The target is ribosome maturation factor RimM from an Acholeplasmataceae bacterium.

Target sequence: MENYLIGKIMNTHGVKGELLVKPLTDFDRFVKDKEVFTLEPFIKFKIKKVRHHNKGLLVSFYDYDNINLVVNLKGLLLYTNEKPTLLEDEYHFNELIGLEVYNQDNILRGIVKEVIEVPQGHLLRIEVGETLKLVPFNKQFVKEVKDNHLIINEIEGLL

Starting minibinder: QNNFFPSSSSKRQKLMVAAFKKMLKIQKKVEKGISKEELDKALDELEEEYPFFFPMLFAMLMISLGEEPKPPKNGIVRRNFFQ

A model of the two together, with the target as the first chain:
């Protein structure tokens, strides 16, 4: 069973067992009731609560509800056994260029002209009429990718 | 008033949309003429308010303002999961 690195415990936060965690992968890994663990020492946790903080996530674990139970966890790496879905969400960039772009109402909006690398992922540059628009290539904005088209979640101002 | 990453996928989606809309407001101000000082302040505020989304939003803004885009390094792209 493979161990996937997902974060690092940076510090304690408050006195009720919250930990400031720097995520080292996408944010869907830190979800209530998901199991995570450290490796050295091996300690298994179940996530009780996740909330935002300016420099990361505030994570608490079931059965670890005060600072005295978590103070020694600072600096430890967090892992999951949960297999990422990389193959389903991976594409050669040439597969994306030329795709027709439809919105959630199945209205044709444009054509993918370029794929651009940015921190944390990629953008699609889409020709919409005589303009070029940028759409983050993620599950929030790109709902489906098919052989000859893709479907976006078009919010106001996106296109 | 803390607009950082929430625990549910619905709240994460709303947070991403809010962050994107704030980036679009900055872009409009730049198009109308913004001082470097005002831009730096707006970017600092964007980073403080939406730290997880900021690197991508900053890159989007810079590309929209004329920064040369970078092609995918390895030819493989991934549709990242944001909730």
């Amino acid at each position: 069973m493979e161990n996937y690195l997902i974060g690092k415990i940076m510090n304690t936060h408050g006195v009720k067992g919250e930990l400031l965690v720097k995520p080292l992968t996408d944010f869907d890994r830190f979800v209530k009731d998901k199991e995570v663990f450290t490796l050295e020492p091996f300690i298994k946790f179940k996530i009780k609560k996740v909330r935002h903080h300016n420099k990361g996530l505030l994570v608490s674990f079931y059965d670890y509800d005060n600072i005295n139970l978590v103070v020694n966890l600072k600096g430890l790496l967090l892992y999951t056994n949960e297999k990422p879905t990389l193959l389903e969400d991976e594409y050669h960039f040439n597969e994306l260029i030329g795709l027709e772009v439809y919105n959630q109402d199945n209205i044709l909006r444009g054509i993918v002209k370029e794929v651009i690398e940015v921190p944390q992922g990629h953008l699609l540059r889409i020709e919409v009429g005589e303009t070029l628009k940028l759409v983050p290539f993620n599950k929030q904005f790109v709902k489906e990718v098919k052989d000859n088209h893709l479907i976006i979640n078009e919010i106001e101002g996106l296109l | 008033q803390n607009n950082f990453f929430p625990s549910s996928s619905s709240k994460r989606q709303k947070l991403m949309v809010a962050a994107f809309k704030k980036m679009l407001k900055i872009q409009k101000k730049v198009e109308k003429g913004i001082s470097k000082e005002e831009l730096d302040k707006a970017l600092d505020e964007l980073e403080e308010e939406y730290p997880f989304f900021f690197p991508m939003l900053f890159a989007m803004l810079m590309i929209s303002l004329g920064e040369e885009p970078k092609p995918p390094k390895n030819g493989i792209v991934r549709r990242n999961f944001f909730q």

All structures and outcomes here are computed predictions, not laboratory measurements.

Q: Binder Phe4 sits in a loop with no steady target contact. What does Phe4→Tyr do?

A: It is predicted to be harmless, with no gain, and is not kept. Tyrosine finds no lasting partner either, so its added hydroxyl probably has little to act on.

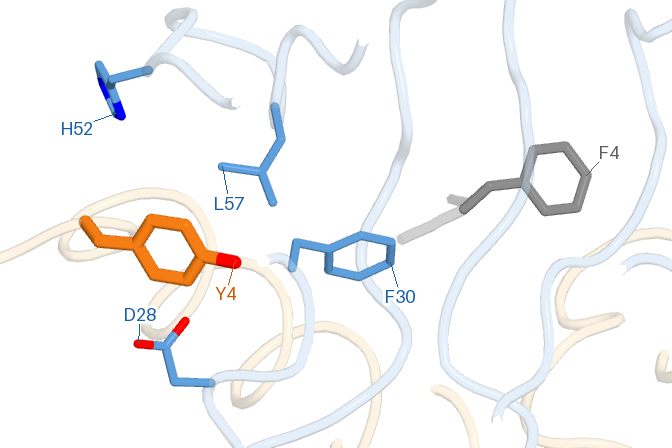
Phe4→Tyr, with the old side chain gray, the new one orange, and target Asp28, Phe30, His52 and Leu57 blue. The close-ups each come from a single predicted structure, whose polar contacts are dashed; the text goes by what most predictions agree on, which may be fewer bonds.

Q: In the binder's first helix, Gln13 rests against target Gln140. How does Gln13→His fare?

A: The prediction is neutral, so Gln13 stays. Histidine meets the same Gln140, suggesting that either polar side chain can serve here.

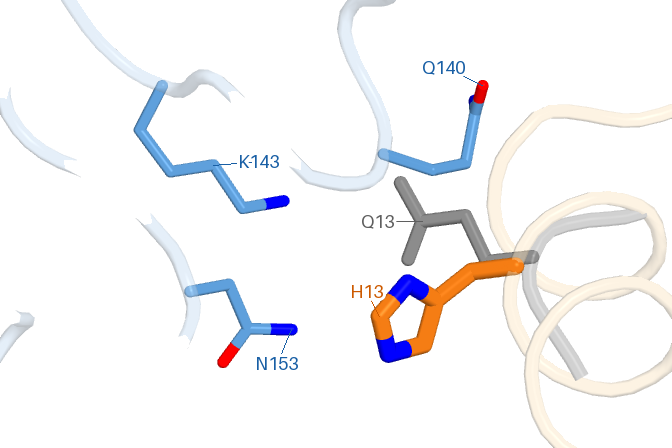
Gln13→His with target Gln140, Lys143 and Asn153.

Q: Arg78, on the binder's strand, touches target Leu86 and Glu90. What follows from Arg78→Asn?

A: This variant performs about the same and is set aside. The shorter, uncharged asparagine keeps Glu90 but loses Leu86, while binder Asn80 gains a hydrogen bond to target Lys139. A positive charge seems dispensable at this position.

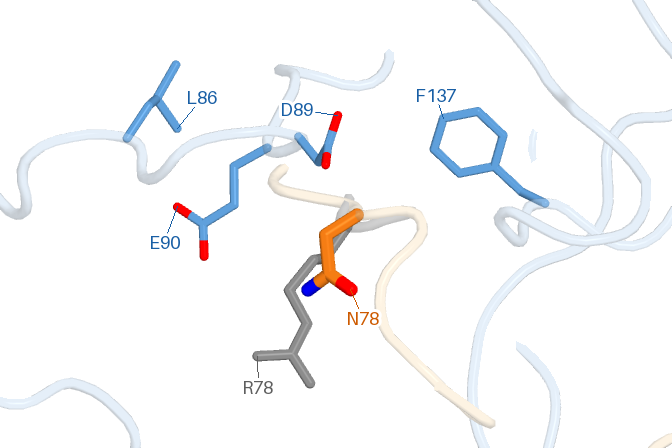
Arg78→Asn with target Leu86, Asp89, Glu90 and Phe137.

Q: Binder loop residue Phe82 leans on target Phe27. What is the effect of Phe82→Met?

A: It is predicted to be harmless, though not worth keeping. Methionine holds no steady target contact, which suggests that the pairing of the two aromatic rings contributes little.

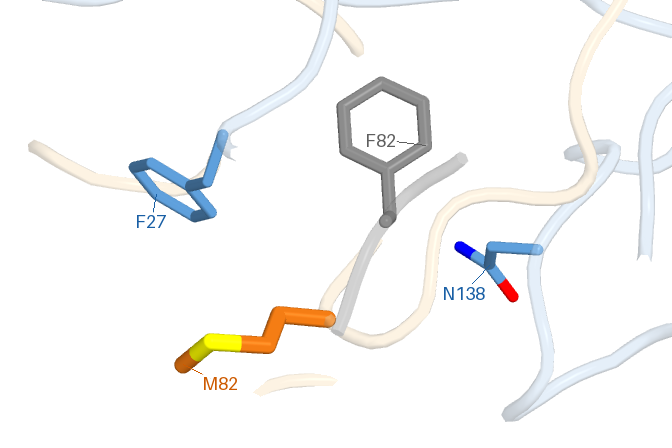
Phe82→Met with target Phe27 and Asn138.

Q: In the same binder loop, Phe81 lies against target Lys139. How does Phe81→Trp compare?

A: The result is essentially unchanged, and Phe81 remains. Tryptophan spreads across target Gln120 to His122 and Pro136 to Asn138, and hydrogen-bonds to the backbone of Phe137. The contacts do not explain why this broader footprint brings no benefit.

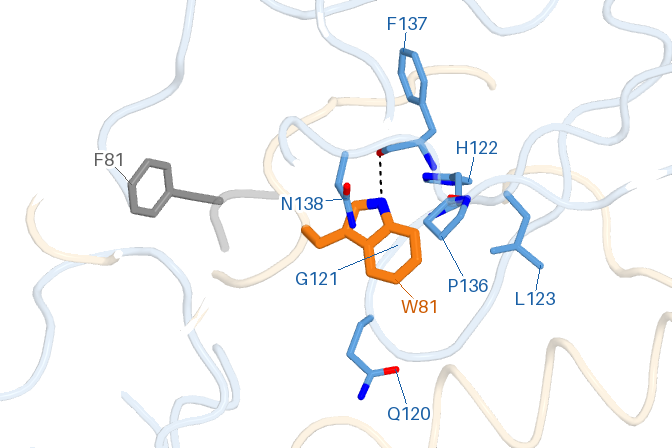
Phe81→Trp with target Gln120 to Leu123 and Pro136 to Asn138.

Q: Met56, in the binder's third helix, only grazes target Val118, Pro119, Gln120, Leu123 and Pro136. What happens with Met56→Phe?

A: The mutation is predicted to be helpful, and this becomes the best design so far. The ring settles against target Val118, Gly121, Leu123 and Pro136. A broad, rigid side chain probably fills this largely nonpolar patch better than flexible methionine does.

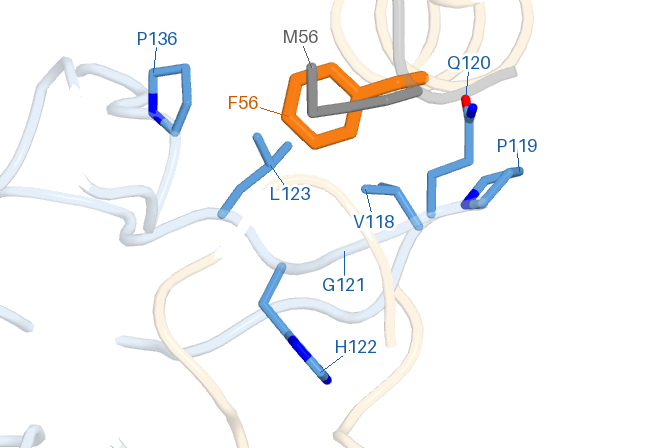
Met56→Phe with target Val118 to Leu123 and Pro136.

Q: Binder loop residue Arg79 forms a salt bridge with target Asp89, hydrogen-bonds to the backbone of Val142 and Lys143, and touches Phe137, Asn138, Lys139 and Val142. What does Arg79→Leu bring?

A: A helpful effect is predicted, and Leu79 is carried forward. The salt bridge and side-chain hydrogen bonds go, but leucine retains a backbone hydrogen bond with target Asp89 and still touches Phe137, Asn138, Lys139 and Val142. It may suit the nonpolar Phe137 and Val142 better, while removing a positive charge from beside Lys139.

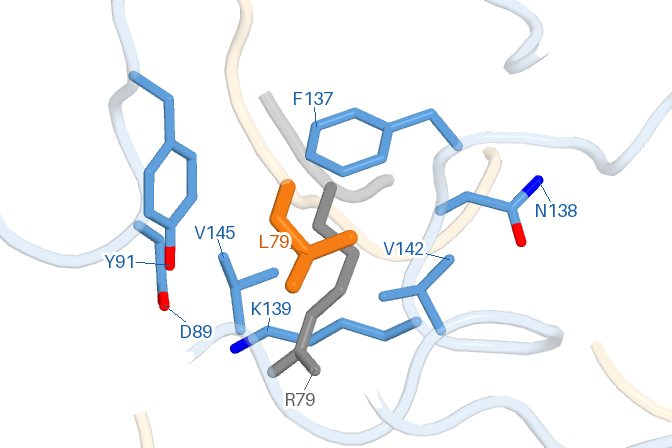
Arg79→Leu with target Asp89, Phe137, Asn138, Lys139 and Val142.

Q: Binder Phe56 covers target Val118, Gly121, Leu123 and Pro136. How does Phe56→Leu fare?

A: It is predicted to be very harmful, so Phe56 stays. Of those partners, leucine reaches only Pro136. Binder Phe20 also loses target Pro136, and the backbone of binder Phe52 loses its hydrogen bond to target Gln120. Being hydrophobic is apparently not enough: this site seems to need the ring's reach and flat face.

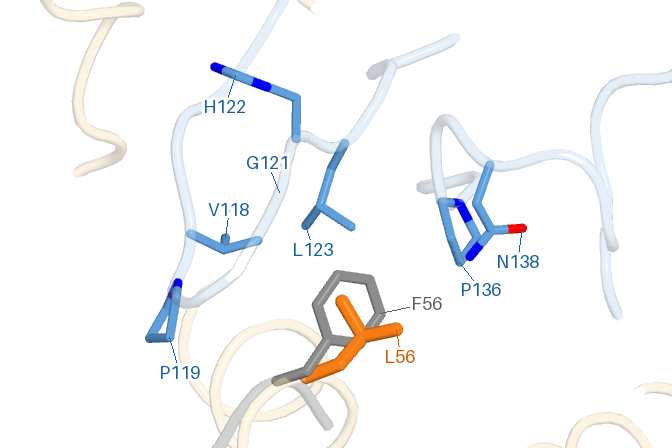
Phe56→Leu with target Val118, Gly121, Leu123 and Pro136.

Q: Phe20, in the binder's first helix, meets target Pro136, Phe141, Ile155 and Leu158. What does Phe20→Leu do?

A: This mutation is predicted to be helpful and joins the best design so far. Leucine keeps Pro136 and Phe141, and binder Leu24 now reaches target Ile155. The smaller side chain may let the helix sit more comfortably on this hydrophobic surface. The same substitution can thus have opposite effects at different sites.

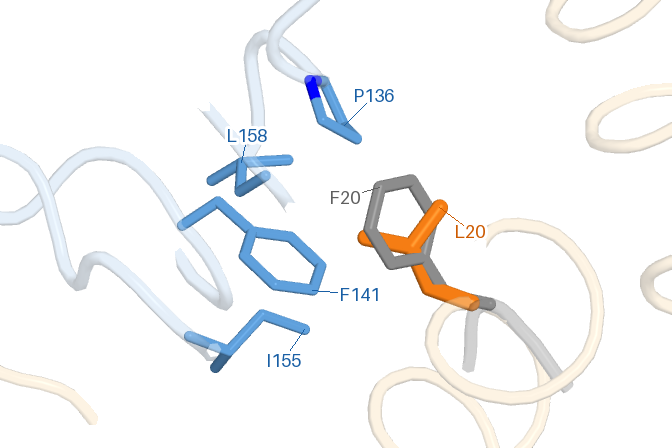
Phe20→Leu with target Pro136, Phe141, Ile155 and Leu158.

Q: Binder Leu79 nestles among target Phe137, Asn138, Lys139 and Val142. What comes of Leu79→Ile?

A: The swap is predicted to be harmful and is dropped. Isoleucine keeps those partners, adds packing against target Asp89 and Tyr91, and makes a backbone hydrogen bond with Lys139. However, binder Asn80 loses its own backbone bond to Lys139, Phe81 loses contact with that lysine, and Phe82 loses a hydrogen bond to target Gln140. Branching next to the backbone may disturb the binder's tail.

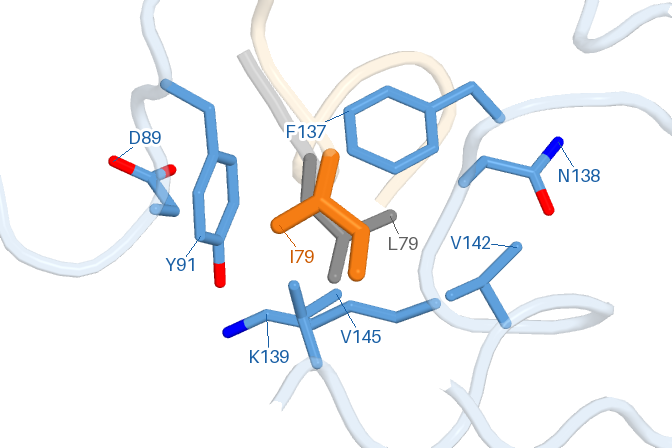
Leu79→Ile with target Asp89, Tyr91, Phe137, Lys139 and Val142.

Q: Binder Phe81 touches target Lys139 in the best design so far. What about Phe81→Leu?

A: The change is predicted to be harmless but is not adopted. Leucine lies against the same lysine. With tryptophan also tolerated, side-chain size seems to matter little here.

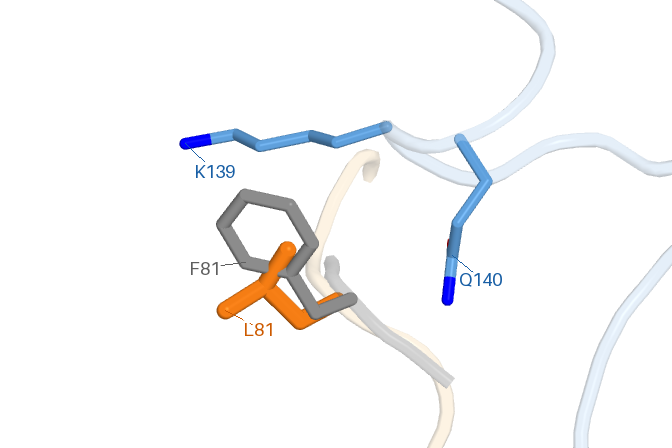
Phe81→Leu with target Lys139 and Gln140.

Q: Binder Phe56 contacts target Val118, Gly121, Leu123 and Pro136, while binder Leu79 contacts target Phe137 to Lys139 and Val142. What do Phe56→Ile and Leu79→Arg do together?

A: The pair is predicted to be harmful, and neither is kept. The binder shifts on the target. Ile56 holds target Val118 and Leu123 but misses Gly121 and Pro136, and Arg79 restores the salt bridge with target Asp89. Earlier variants cast suspicion on both mutations, but this one cannot divide the blame.

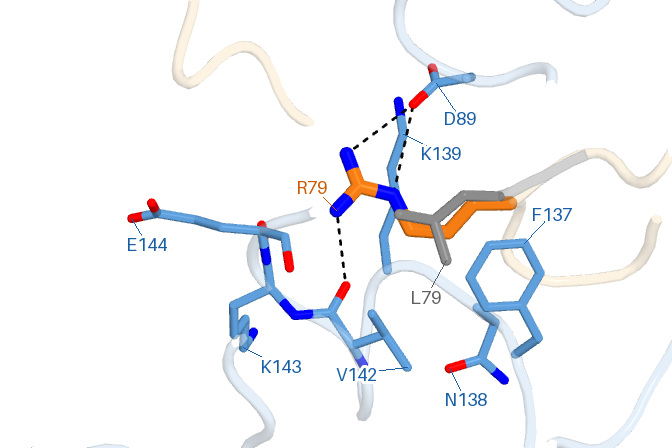
Leu79→Arg with target Asp89, Phe137, Lys139, Val142 and Lys143.

Q: Binder Ser7, in a loop, has no steady target contact, and strand residue Ile76 touches target Leu86 and Glu90. How does Ser7→Leu with Ile76→Phe compare?

A: Together they are predicted to be helpful, and both are carried forward. Leu7 finds no steady partner, while Phe76 lies against target His92. Binder Val77 gains contact with target Phe93, although binder Lys70 loses a backbone hydrogen bond with target Glu117. Ring-to-ring packing with His92 is a plausible reason for the gain, but neither mutation is tested alone.

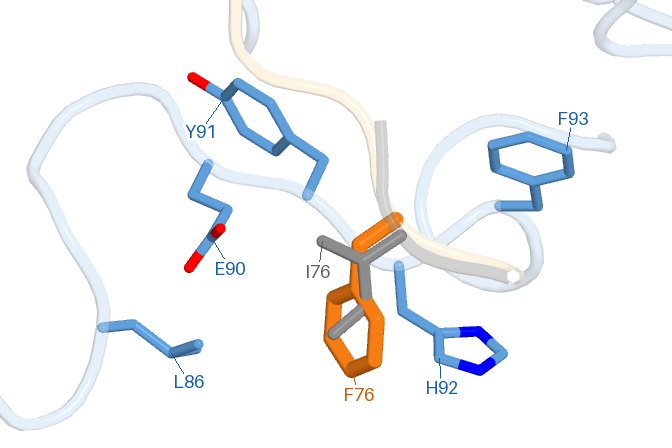
Ile76→Phe with target Leu86, Glu90, Tyr91, His92 and Phe93.

Q: Arg12, in the binder's first helix, just brushes target Gln140. What does Arg12→Lys change?

A: The predicted effect is neutral, and Arg12 is retained. Lysine has no lasting target contact, and binder Gln13 slips off Gln140, suggesting that this edge of the interface bears little load.

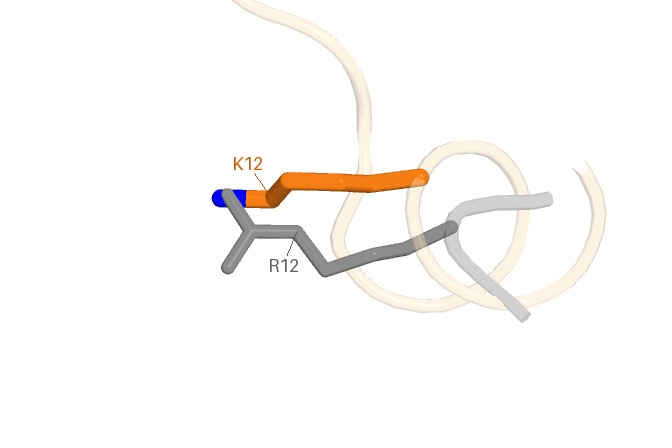
Arg12→Lys, with no target residue near enough to be drawn.

Q: Val77, on the binder's strand, pairs its backbone with target Tyr91 and touches Phe93, His122 and Phe137. How does Val77→Ala fare?

A: It is predicted to be harmful, so Val77 stays. Alanine keeps the backbone hydrogen bond and the same neighbours, though binder Pro55 loses target Gln120. A lone methyl group probably fills this aromatic pocket less completely than valine does.

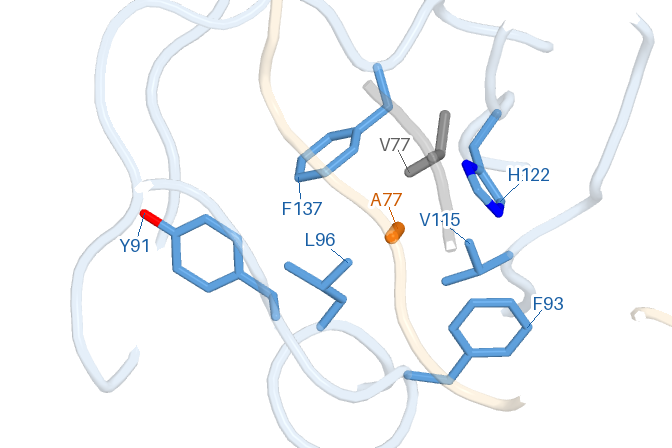
Val77→Ala with target Tyr91, Phe93, His122 and Phe137.

Q: Binder Gln13 touches target Gln140, and binder Leu20 sits against target Pro136, Phe141 and Ile155. What results from Gln13→His with Leu20→Tyr?

A: This variant is predicted to be very harmful and is discarded. His13 keeps Gln140, but Tyr20 trades Pro136 for target Leu158. Binder Val17 loses target Phe141, and binder Leu24 loses target Ile155 and Leu158. Since Gln13→His alone is neutral in the starting design, tyrosine is the likelier cause. Its bulk and polar hydroxyl may unseat the helix from this nonpolar patch.

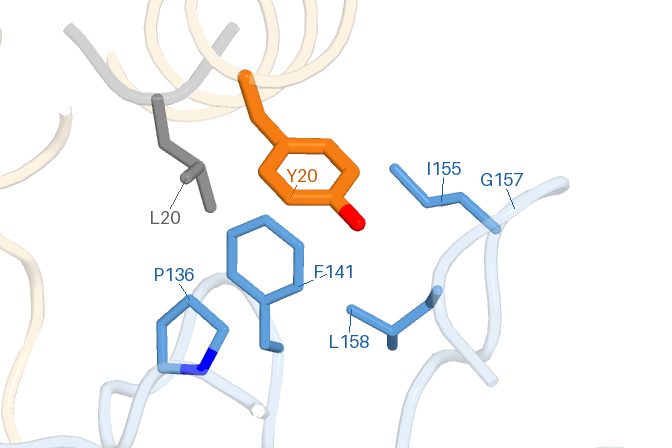
Leu20→Tyr with target Pro136, Phe141, Ile155, Gly157 and Leu158.

The best design overall carries Ser7→Leu, Phe20→Leu, Met56→Phe, Ile76→Phe and Arg79→Leu. It is predicted to be far better than the start, and its interface is modelled with confidence.

Final sequence: QNNFFPLSSSKRQKLMVAALKKMLKIQKKVEKGISKEELDKALDELEEEYPFFFPFLFAMLMISLGEEPKPPKNGFVRLNFFQ

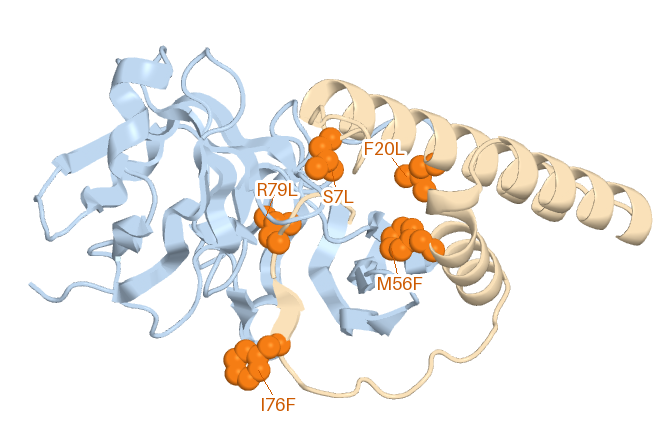
The final complex, with the target pale blue, the binder pale orange, and side chains that differ from the start as orange spheres.

Against this target, the predictions favor hydrophobic side chains fitted to each site. On the binder's helices, position 56 does best with phenylalanine spanning target Val118, Leu123 and Pro136, and position 20 with the smaller leucine against target Pro136, Phe141 and Ile155. Where the binder's backbone pairs with target Asp89, Tyr91 and Phe93, they favor valine at 77 to fill the aromatic pocket and leucine at 79 beside target Phe137 and Val142. Phenylalanine at 76, against target His92, is supported only in combination with Leu7.

The substitutions tried at binder positions 4, 12, 13, 78, 81 and 82 make little difference. The predictions argue against aliphatic replacements for the ring at 56, aromatic bulk at 20 (probably tyrosine above all), alanine at 77, and arginine or isoleucine at 79, even though those last two offer a salt bridge or extra contacts.